# An antibody Fv against a Crossiella single-stranded DNA-binding protein

The surface this antibody covered was made of strands and neighbouring loops, with acidic side chains near the middle and small hydrophobic patches and arginines around them. It belonged to a single-stranded DNA-binding protein from an unclassified Crossiella.

The target sequence: MLGDTMITLIGELVADPELRKTSTGTPVCNFTVTSPRRRYDRDAGCWQAALPLILRCTIWRGQAENFVASLREGDRLIVHGRLRPRTFTTSDGASRTALELEIAECGPSLLHSTAVPAPSHVHDEQDIDVDDDTQGHR

The starting Fv: VH: QVQLQQSGPELVRPGVSVKISCKGSGYTFSNYRMHWVKQSHAESLEWIGVILPYINFINYNQKFKDKATMTVDISSSTAYLELARLTSEDSAIYYCARREYGEHYLDYWGQGTLVTVSS VL: DIVMTQTPKFLLVSAGDKVTITCKASQSVSVHLTWYQQKPGQSPKLLIYYGSKRAAGVPDRFTGSGYGTDFTFTISTVQAEDLAVYFCQQSRGTPYTFGGGTKVEIK

Predicted complex (target, then binder):
């Protein structure tokens, strides 16, 4: 997509992911990735906490199902996707904009843990609109 | 030199609330998740929930959502557990325990806070 | 909730005996199974994480094995200071859940 800003973030999954379906039956999972930050304070001679990175993410379809089956609260993960603005209204009526990440790909981090891939589960019949990834028309 | 120091024992009457504390030292408080665990007797441990200090995110065990309130004060590196409307069933030892970023086990536990609800 | 069934509840053994404790989960917890030791009057202490990894400073006589639903904890040659209650705990899903504990007494 022209004009898309793609980023990669490494962080920790904030809560157990939940699989939801849209009104048309499309699987989706919303989740939050956070990355604690530290900076060295030269005056104090030690590391101190800084504001963490917090990014709301959306993952779709079969990857959402695999995500919910694979990752859990506290897991370190790598996410890659498209930054998107999201406009919402606060309880006092103000309009605000936040950045969200639409996930293209993600996976568990192997920096401190191992992982054993398993095959995807068989989809529910209602998830038949998965893009035809025959690789024949790329 | 990691320490999780909990507040002292509480002896209270039914219907009262109690707030216990857990002060972390020897590590970067905001890089760890804080868990609370109830021990009703020697062989009964129950997970109360987890709080993420740096984003103030909380996940309660549904069993405790109307009983327990978890909060943190990052500036003092202290986590709090408040227990409301105490009954004799709330008499237990309450532990704080931390979990390292990216890990799935509780590596350090506080010494425990005994709460006794007298009838 | 994932139910953790821990057996046996109680063991009376002699110093030097082998202790075996099992923990069965009601559904797969993958490797997310932890063993704690709680000596009398103390808080739980981490012994084994991810099913089989020993925490720093834990003696070689403590071992864990298993994957999925069936996990085993072993003390190869029990010593007097191993008198404690031992717990398994899963962290695959919230709420985290514990086994019912195994009290190990010596003599």
């Amino acid at each position: 997509m022209l004009g898309d800003t793609m980023i990669t973030l490494i962080g920790e999954l904030v809560a157990d992911p939940e699989l939801r379906k849209t009104s048309t039956g499309t699987p989706v999972c919303n989740f939050t990735v956070t990355s604690p930050r530290r900076r060295y304070d030269r005056d104090a001679g030690c590391w101190q906490a800084a504001l963490p990175l917090i990014l709301r993410c959306t993952i779709w379809r079969g990857q959402a199902e695999n995500f919910v089956a694979s990752l859990r609260e506290g897991d370190r993960l790598i996410v890659h996707g498209r930054l998107r603005p999201r406009t919402f209204t606060t309880s006092d009526g103000a309009s605000r904009t936040a950045l969200e990440l639409e996930i293209a790909e993600c996976g568990p981090s192997l920096l401190h843990s191992t992982a054993v891939p398993a095959p995807s589960h068989v989809h529910d019949e209602q998830d038949i609109d998965v893009d035809d990834d025959t690789q024949g028309h790329r | 030199q990691v320490q999780l120091q909990q507040s002292g024992p509480e002896l209270v009457r039914p219907g009262v609330s109690v707030k216990i504390s857990c002060k972390g030292s020897g590590y970067t408080f905001s890089n760890y998740r804080m868990h609370w665990v109830k021990q009703s007797h020697a062989e009964s441990l129950e997970w109360i929930g987890v709080i993420l200090p740096y984003i103030n995110f909380i996940n309660y065990n549904q069993k405790f959502k109307d009983k327990a309130t978890m909060t943190v004060d990052i500036s003092s590196s202290t986590a709090y557990l408040e227990l409301a409307r105490l009954t004799s069933e709330d008499s237990a030892i309450y532990y704080c325990a931390r979990r390292e970023y990216g890990e799935h086990y509780l590596d350090y536990w506080g010494q425990g806070t005994l709460v006794t609800v007298s009838s | 909730d994932i139910v953790m069934t821990q057996t046996p509840k109680f063991l009376l053994v002699s110093a030097g005996d082998k202790v075996t404790i099992t923990c069965k989960a009601s559904q797969s917890v993958s490797v997310h199974l932890t063993w704690y030791q709680q000596k009398p009057g103390q808080s739980p202490k981490l012994l084994i994480y991810y099913g089989s990894k020993r925490a720093a400073g834990v003696p070689d006589r403590f071992t864990g094995s298993g994957y999925g639903t069936d996990f085993t904890f072993t003390i190869s040659t029990v010593q007097a200071e191993d008198l404690a209650v031992y717990f398994c705990q899963q962290s695959r899903g919230t709420p985290y859940t514990f086994g019912g504990g195994t009290k190990v007494e010596i003599k």

Every structure and every verdict on binding here came from computation, and none from measurement. Numbering runs sequentially along each chain, without an antibody numbering scheme. Antibody residues are labelled heavy-chain or light-chain; all others are the target's. Each variant was built on the best design so far, the incumbent, and compared with it.

## Around Val14, Arg72 and Glu73

We began with heavy-chain I55N and light-chain R92Y. The isoleucine had packed against Val14, Pro52 and Ile54, while the arginine lay against Arg72 despite their like charges. With both mutations, predicted affinity decreased. No reliable pose emerged. Asparagine may have suited the hydrophobic patch poorly, but either mutation could have been responsible.

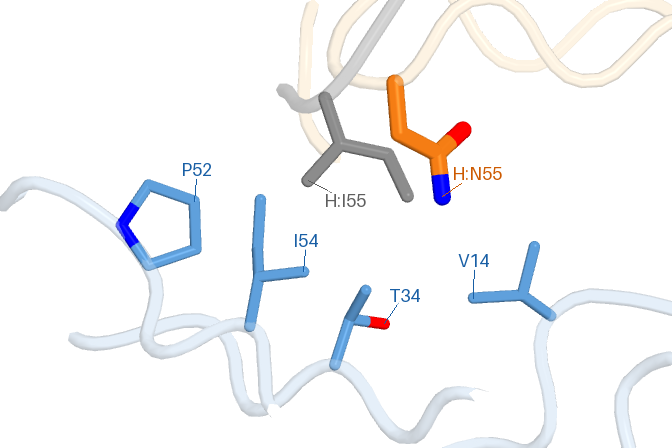
Heavy-chain I55N near Val14, Thr34, Pro52 and Ile54, with the old side chain gray, the new one orange and target residues blue. Each close-up shows one of several predicted models, with close polar atoms joined by dashes; some don't hold up in repeat predictions, and the text doesn't count them.

Next came heavy-chain R99I, replacing an arginine salt-bridged to Glu73, with light-chain R92N, again beside Arg72. Modelled binding was impaired, and the pose was uncertain. Losing the salt bridge plausibly outweighed any relief from repulsion.

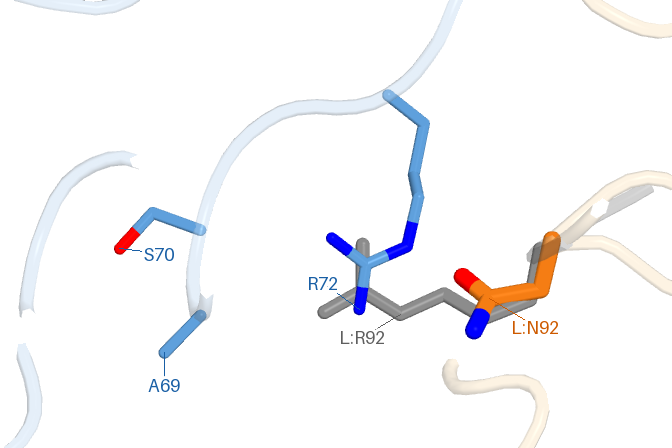
Light-chain R92N near Ala69, Ser70 and Arg72.

Heavy-chain His104, in CDR-H3, rested on Gly74 and Asp75 and hydrogen-bonded to the aspartate. H104E gave a worse predicted binder, with no dependable placement. A carboxylate so near Asp75 was probably repelled.

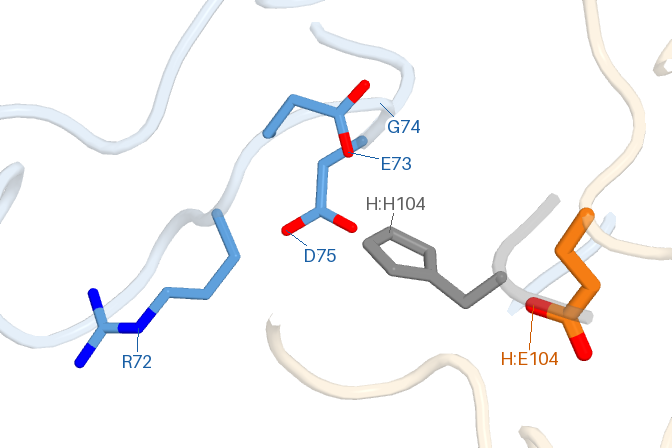
Heavy-chain H104E beside Arg72, Glu73, Gly74 and Asp75.

## The Pro36 and Arg38 side

Heavy-chain N31D and Y101W came together. The asparagine had leaned on Arg38; the tyrosine had packed against Glu12, Pro36 and Arg76, hydrogen-bonding to the last. With this pair included, the design was expected to outbind the starting Fv, and it became the incumbent.

The aspartate formed a salt bridge with Arg38. The tryptophan gave up the hydrogen bond but kept the packing and extended it to Gly11. Elsewhere, heavy-chain Arg99 gained Glu12 and heavy-chain Glu103 reached His112, while heavy-chain Arg33 lost Glu73 and the Leu13 backbone. Charge pairing and a broader ring could both have helped.

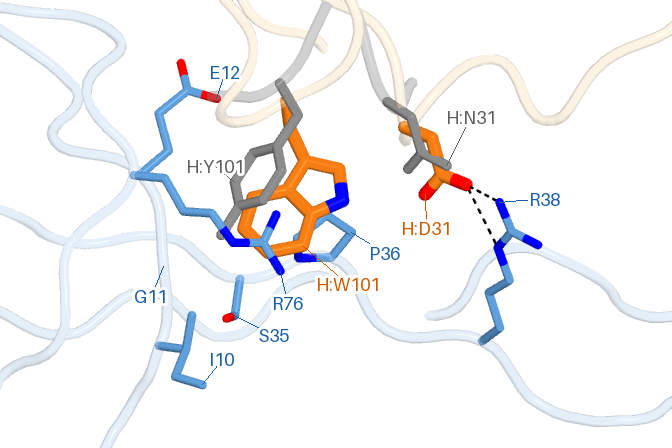
Heavy-chain Y101W and N31D with Gly11, Glu12, Pro36, Arg38 and Arg76.

Heavy-chain W101F then shrank the ring lying across Gly11, Glu12, Pro36 and Arg76. Modelled in complex, this variant seemed a weaker binder. Phenylalanine kept the other contacts but missed Arg76, which both tyrosine and tryptophan had touched, suggesting that reach mattered.

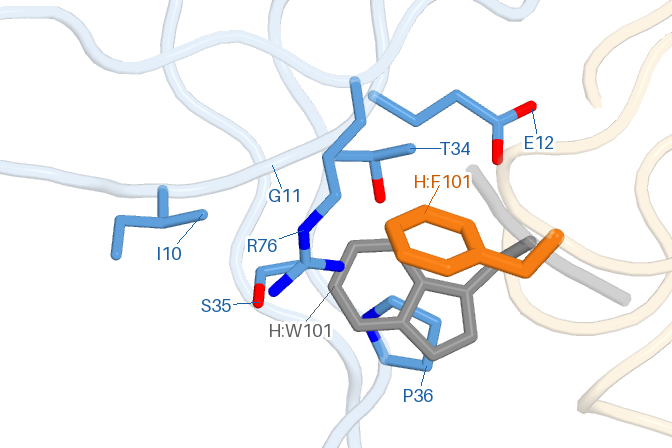
Heavy-chain W101F near Gly11, Glu12, Pro36 and Arg76.

## Facing Glu12 and Glu73

Heavy-chain R33K and E103R replaced, respectively, a salt-bridge partner of Glu12 and a glutamate that packed against and hydrogen-bonded to His112. With these mutations, affinity was predicted to fall. The pose was unreliable, so we could not tell whether the shorter lysine or the charge reversal was to blame.

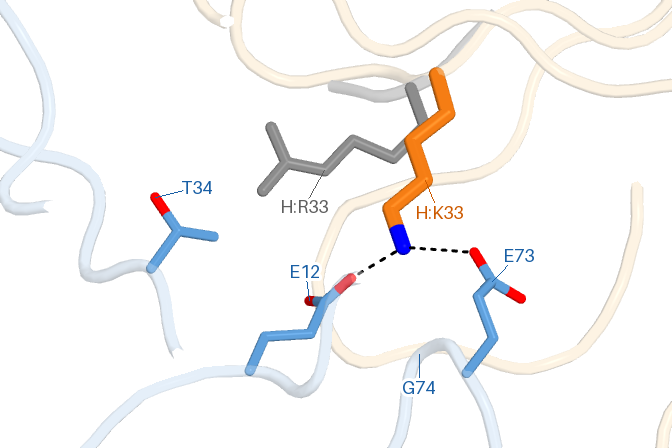
Heavy-chain R33K near Glu12, Thr34, Glu73 and Gly74.

Heavy-chain S30F, where the serine only grazed Ala49, was paired with heavy-chain R99N, where the arginine bridged Glu12 and Glu73. Computed binding was severely impaired, and no convincing complex formed. The lost charge was a likely cause, although the added bulk was never tested separately.

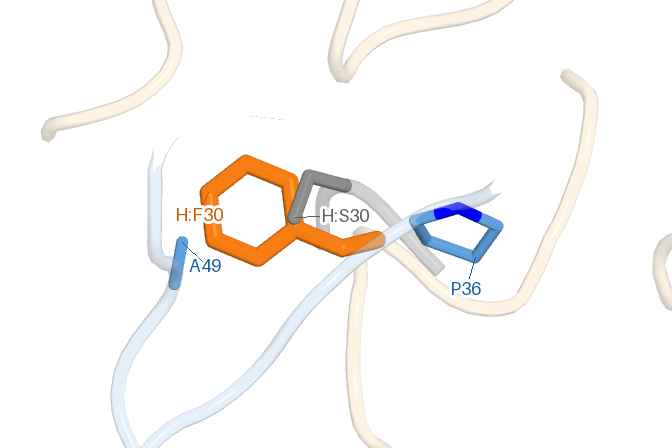
Heavy-chain S30F near Pro36 and Ala49.

Heavy-chain R99S changed that same bridging arginine alone. The prediction: a far worse binder, without a settled pose. Serine had neither the length nor the charge to pair with the glutamates, which probably also explained the isoleucine and asparagine results.

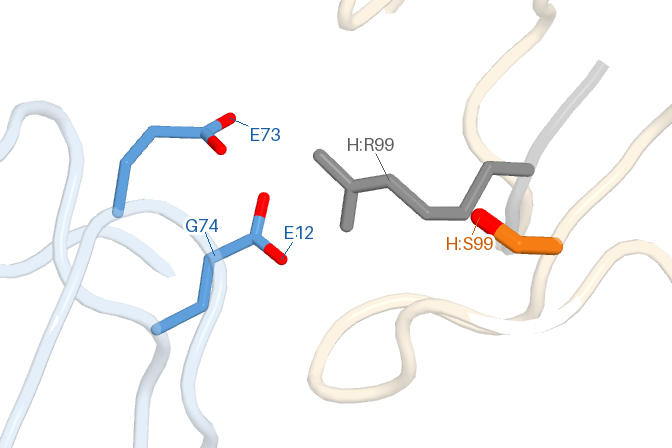
Heavy-chain R99S facing Glu12, Glu73 and Gly74.

Heavy-chain R99S was then combined with heavy-chain W101F, altering both the glutamates' partner and the ring over Pro36 and Arg76. With both included, the design was expected to fall far short of the incumbent. Again no pose could be trusted; the smaller ring evidently offered no rescue.

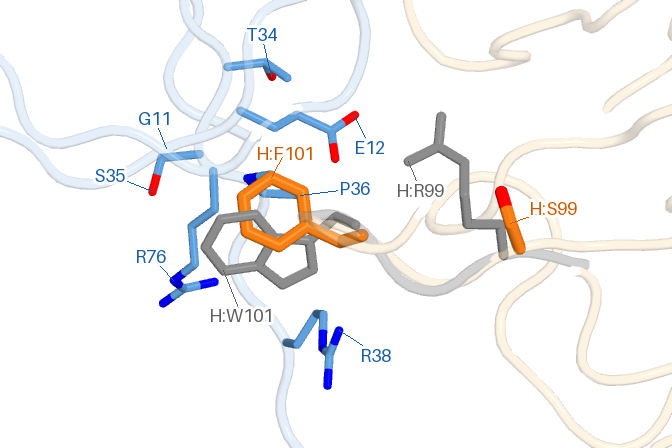
Heavy-chain W101F and R99S near Gly11, Glu12, Pro36 and Arg76.

Heavy-chain R33Y put an aromatic ring in place of the CDR-H1 arginine paired with Glu12. In the model, this variant appeared a much weaker binder, and its placement was uncertain. A neutral, rigid side chain presumably could not stand in for that salt bridge.

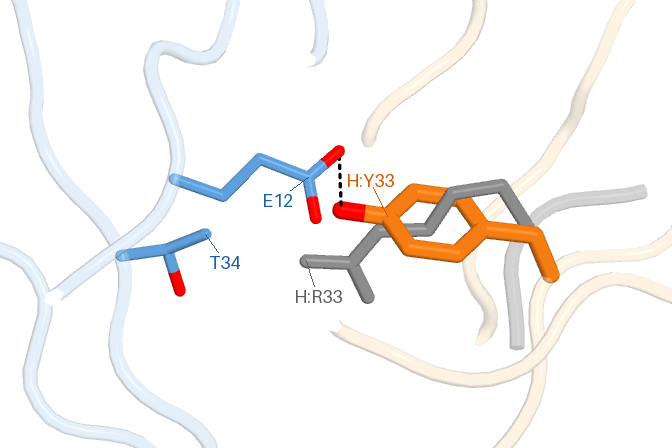
Heavy-chain R33Y near Glu12 and Thr34.

## CDR-H2 and the Val14 patch

Heavy-chain Phe57 lay on Val14 and Ala15, and F57Y added a hydroxyl to it. With that mutation, predicted affinity rose sharply, and the variant became the incumbent.

The tyrosine kept both contacts and also met Glu73. The pose shifted: heavy-chain Arg33 hydrogen-bonded to the Leu13 and Val14 backbone, while heavy-chain Arg99 let go of Glu12. The polar tip may have suited the boundary between hydrophobic and acidic surface, though the new contact alone hardly explained so large a gain.

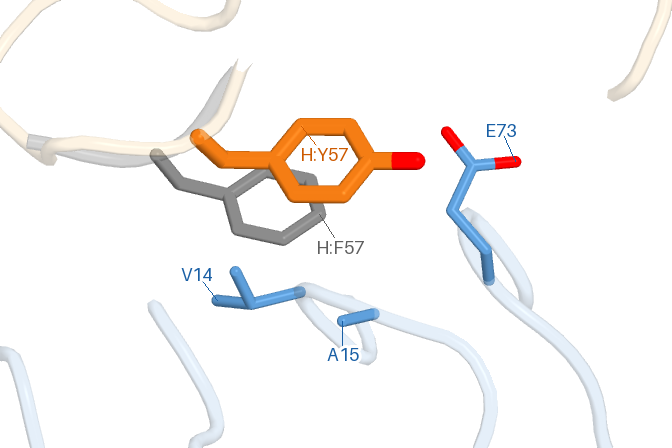
Heavy-chain F57Y with Val14, Ala15 and Glu73.

Nearby, heavy-chain L52K replaced a leucine that packed against Val14. Modelled binding improved, and this variant took over as incumbent.

The lysine formed salt bridges with Glu12 and Glu73 and hydrogen-bonded to the Val14 backbone. The pose moved again, with heavy-chain Arg99 regaining Glu12 and heavy-chain Arg33 giving up its backbone bonds. The acidic centre apparently had room for another positive charge on a long, flexible arm.

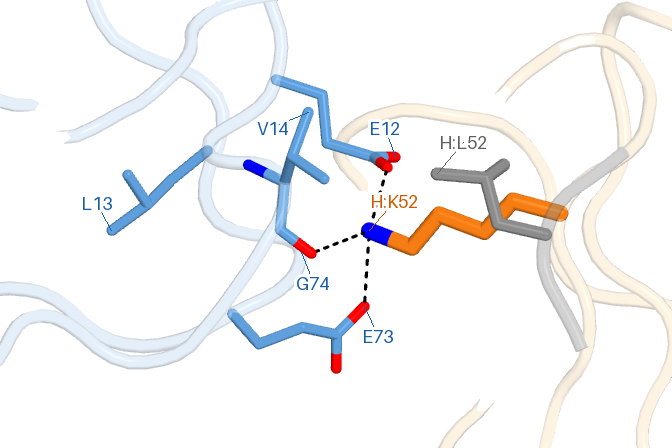
Heavy-chain L52K among Glu12, Leu13, Val14, Glu73 and Gly74.

## The light-chain rim and CDR-H2

Light-chain Val31 only brushed Ser113 and Thr114. V31F brought essentially no change in predicted binding, so the incumbent stayed. The phenylalanine packed against Ser113, but light-chain Tyr50 lost His112 and Ser113, and heavy-chain His104 traded packing on Asp75 for contact with Arg72. Gains and losses seemed to cancel.

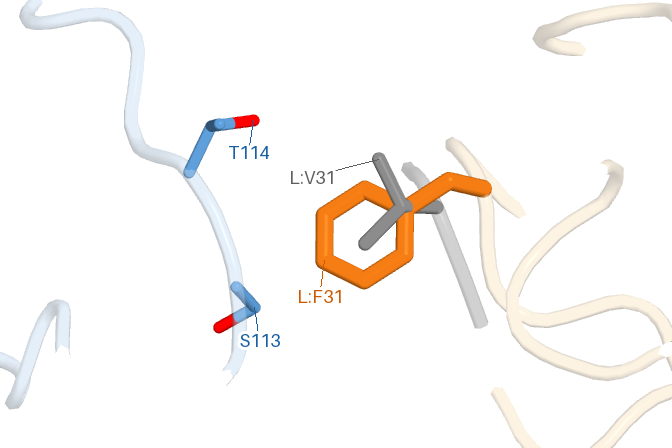
Light-chain V31F beside Ser113 and Thr114.

Light-chain H32Y enlarged a residue that scarcely reached Asp75. With it included, the design was expected to track the incumbent closely, and it was not kept. The tyrosine merely skimmed Arg72 and Asp75. Neighbours gained hydrogen bonds to Arg72 while light-chain Arg92 lost one to the Ser70 backbone, apparently an even trade.

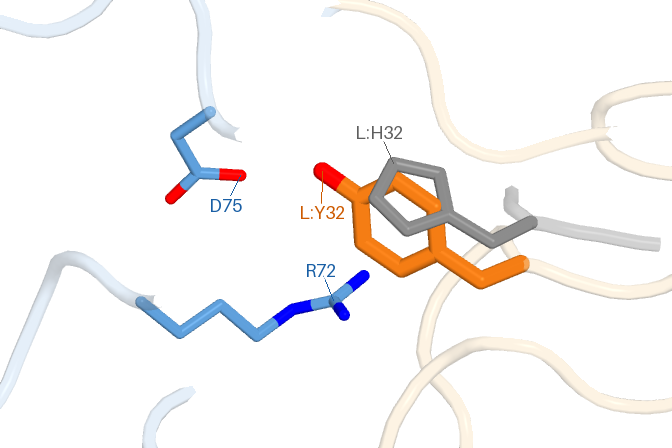
Light-chain H32Y beside Arg72 and Asp75.

Back in CDR-H2, heavy-chain Y57G removed the ring covering Val14, Ala15 and Glu73. The modelled variant looked a weaker binder. Glycine made no lasting contact, and new light-chain hydrogen bonds to Asp16 and Glu73 did not compensate, suggesting that the ring itself contributed.

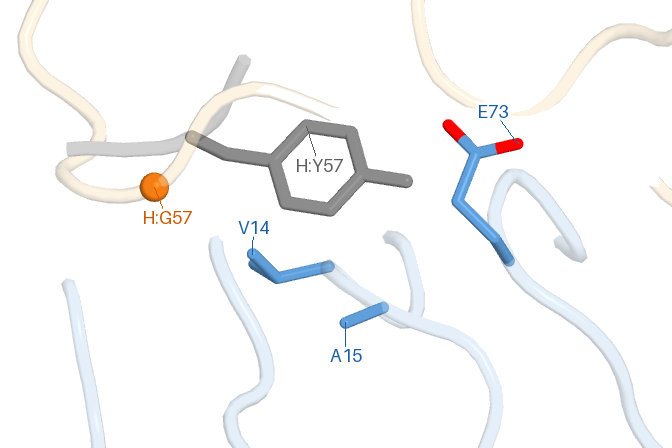
Heavy-chain Y57G with Val14, Ala15 and Glu73.

Light-chain V31F and H32Y were also combined, at positions lightly touching Ser113, Thr114 and Asp75. With both, predicted affinity stayed about level, and the incumbent remained. The phenylalanine met Ser113 and the tyrosine stayed marginal, while contacts elsewhere were gained at Arg72 and lost at His112 and Asp75. Bulk here seemed only to rearrange the rim.

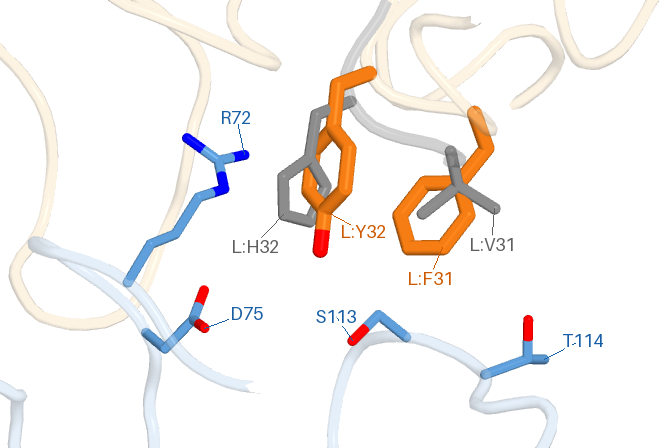
Light-chain V31F and H32Y near Arg72, Asp75, Ser113 and Thr114.

## What this surface wants

The best design carried heavy-chain N31D, L52K, F57Y and Y101W. It had a confidently modelled interface and was predicted to bind far better than the starting Fv.

Its sequence: VH: QVQLQQSGPELVRPGVSVKISCKGSGYTFSDYRMHWVKQSHAESLEWIGVIKPYINYINYNQKFKDKATMTVDISSSTAYLELARLTSEDSAIYYCARREWGEHYLDYWGQGTLVTVSS VL: DIVMTQTPKFLLVSAGDKVTITCKASQSVSVHLTWYQQKPGQSPKLLIYYGSKRAAGVPDRFTGSGYGTDFTFTISTVQAEDLAVYFCQQSRGTPYTFGGGTKVEIK

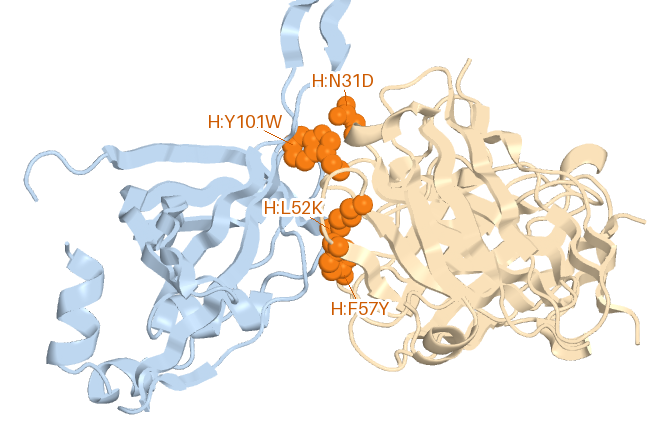
The whole final complex, with the target pale blue, the binder pale orange and side chains that differ from the start as orange spheres.

Above all, the predictions favored long, positive side chains facing Glu12 and Glu73: heavy-chain Arg33, Lys52 and Arg99. Around that centre they favored aromatics with reach, heavy-chain Tyr57 over Val14 and Ala15, and heavy-chain Trp101 spanning Gly11, Pro36 and Arg76. They also supported heavy-chain His104 as a hydrogen-bonding partner for Asp75. Heavy-chain Asp31 opposite Arg38 and hydrophobic heavy-chain Ile55 looked suitable too, though neither was tested alone.

The predictions argued against neutral replacements for the central arginines, an acid beside Asp75, and shrinking either the tyrosine or the tryptophan. Larger rings at light-chain positions 31 and 32 were tolerated but brought no computed gain.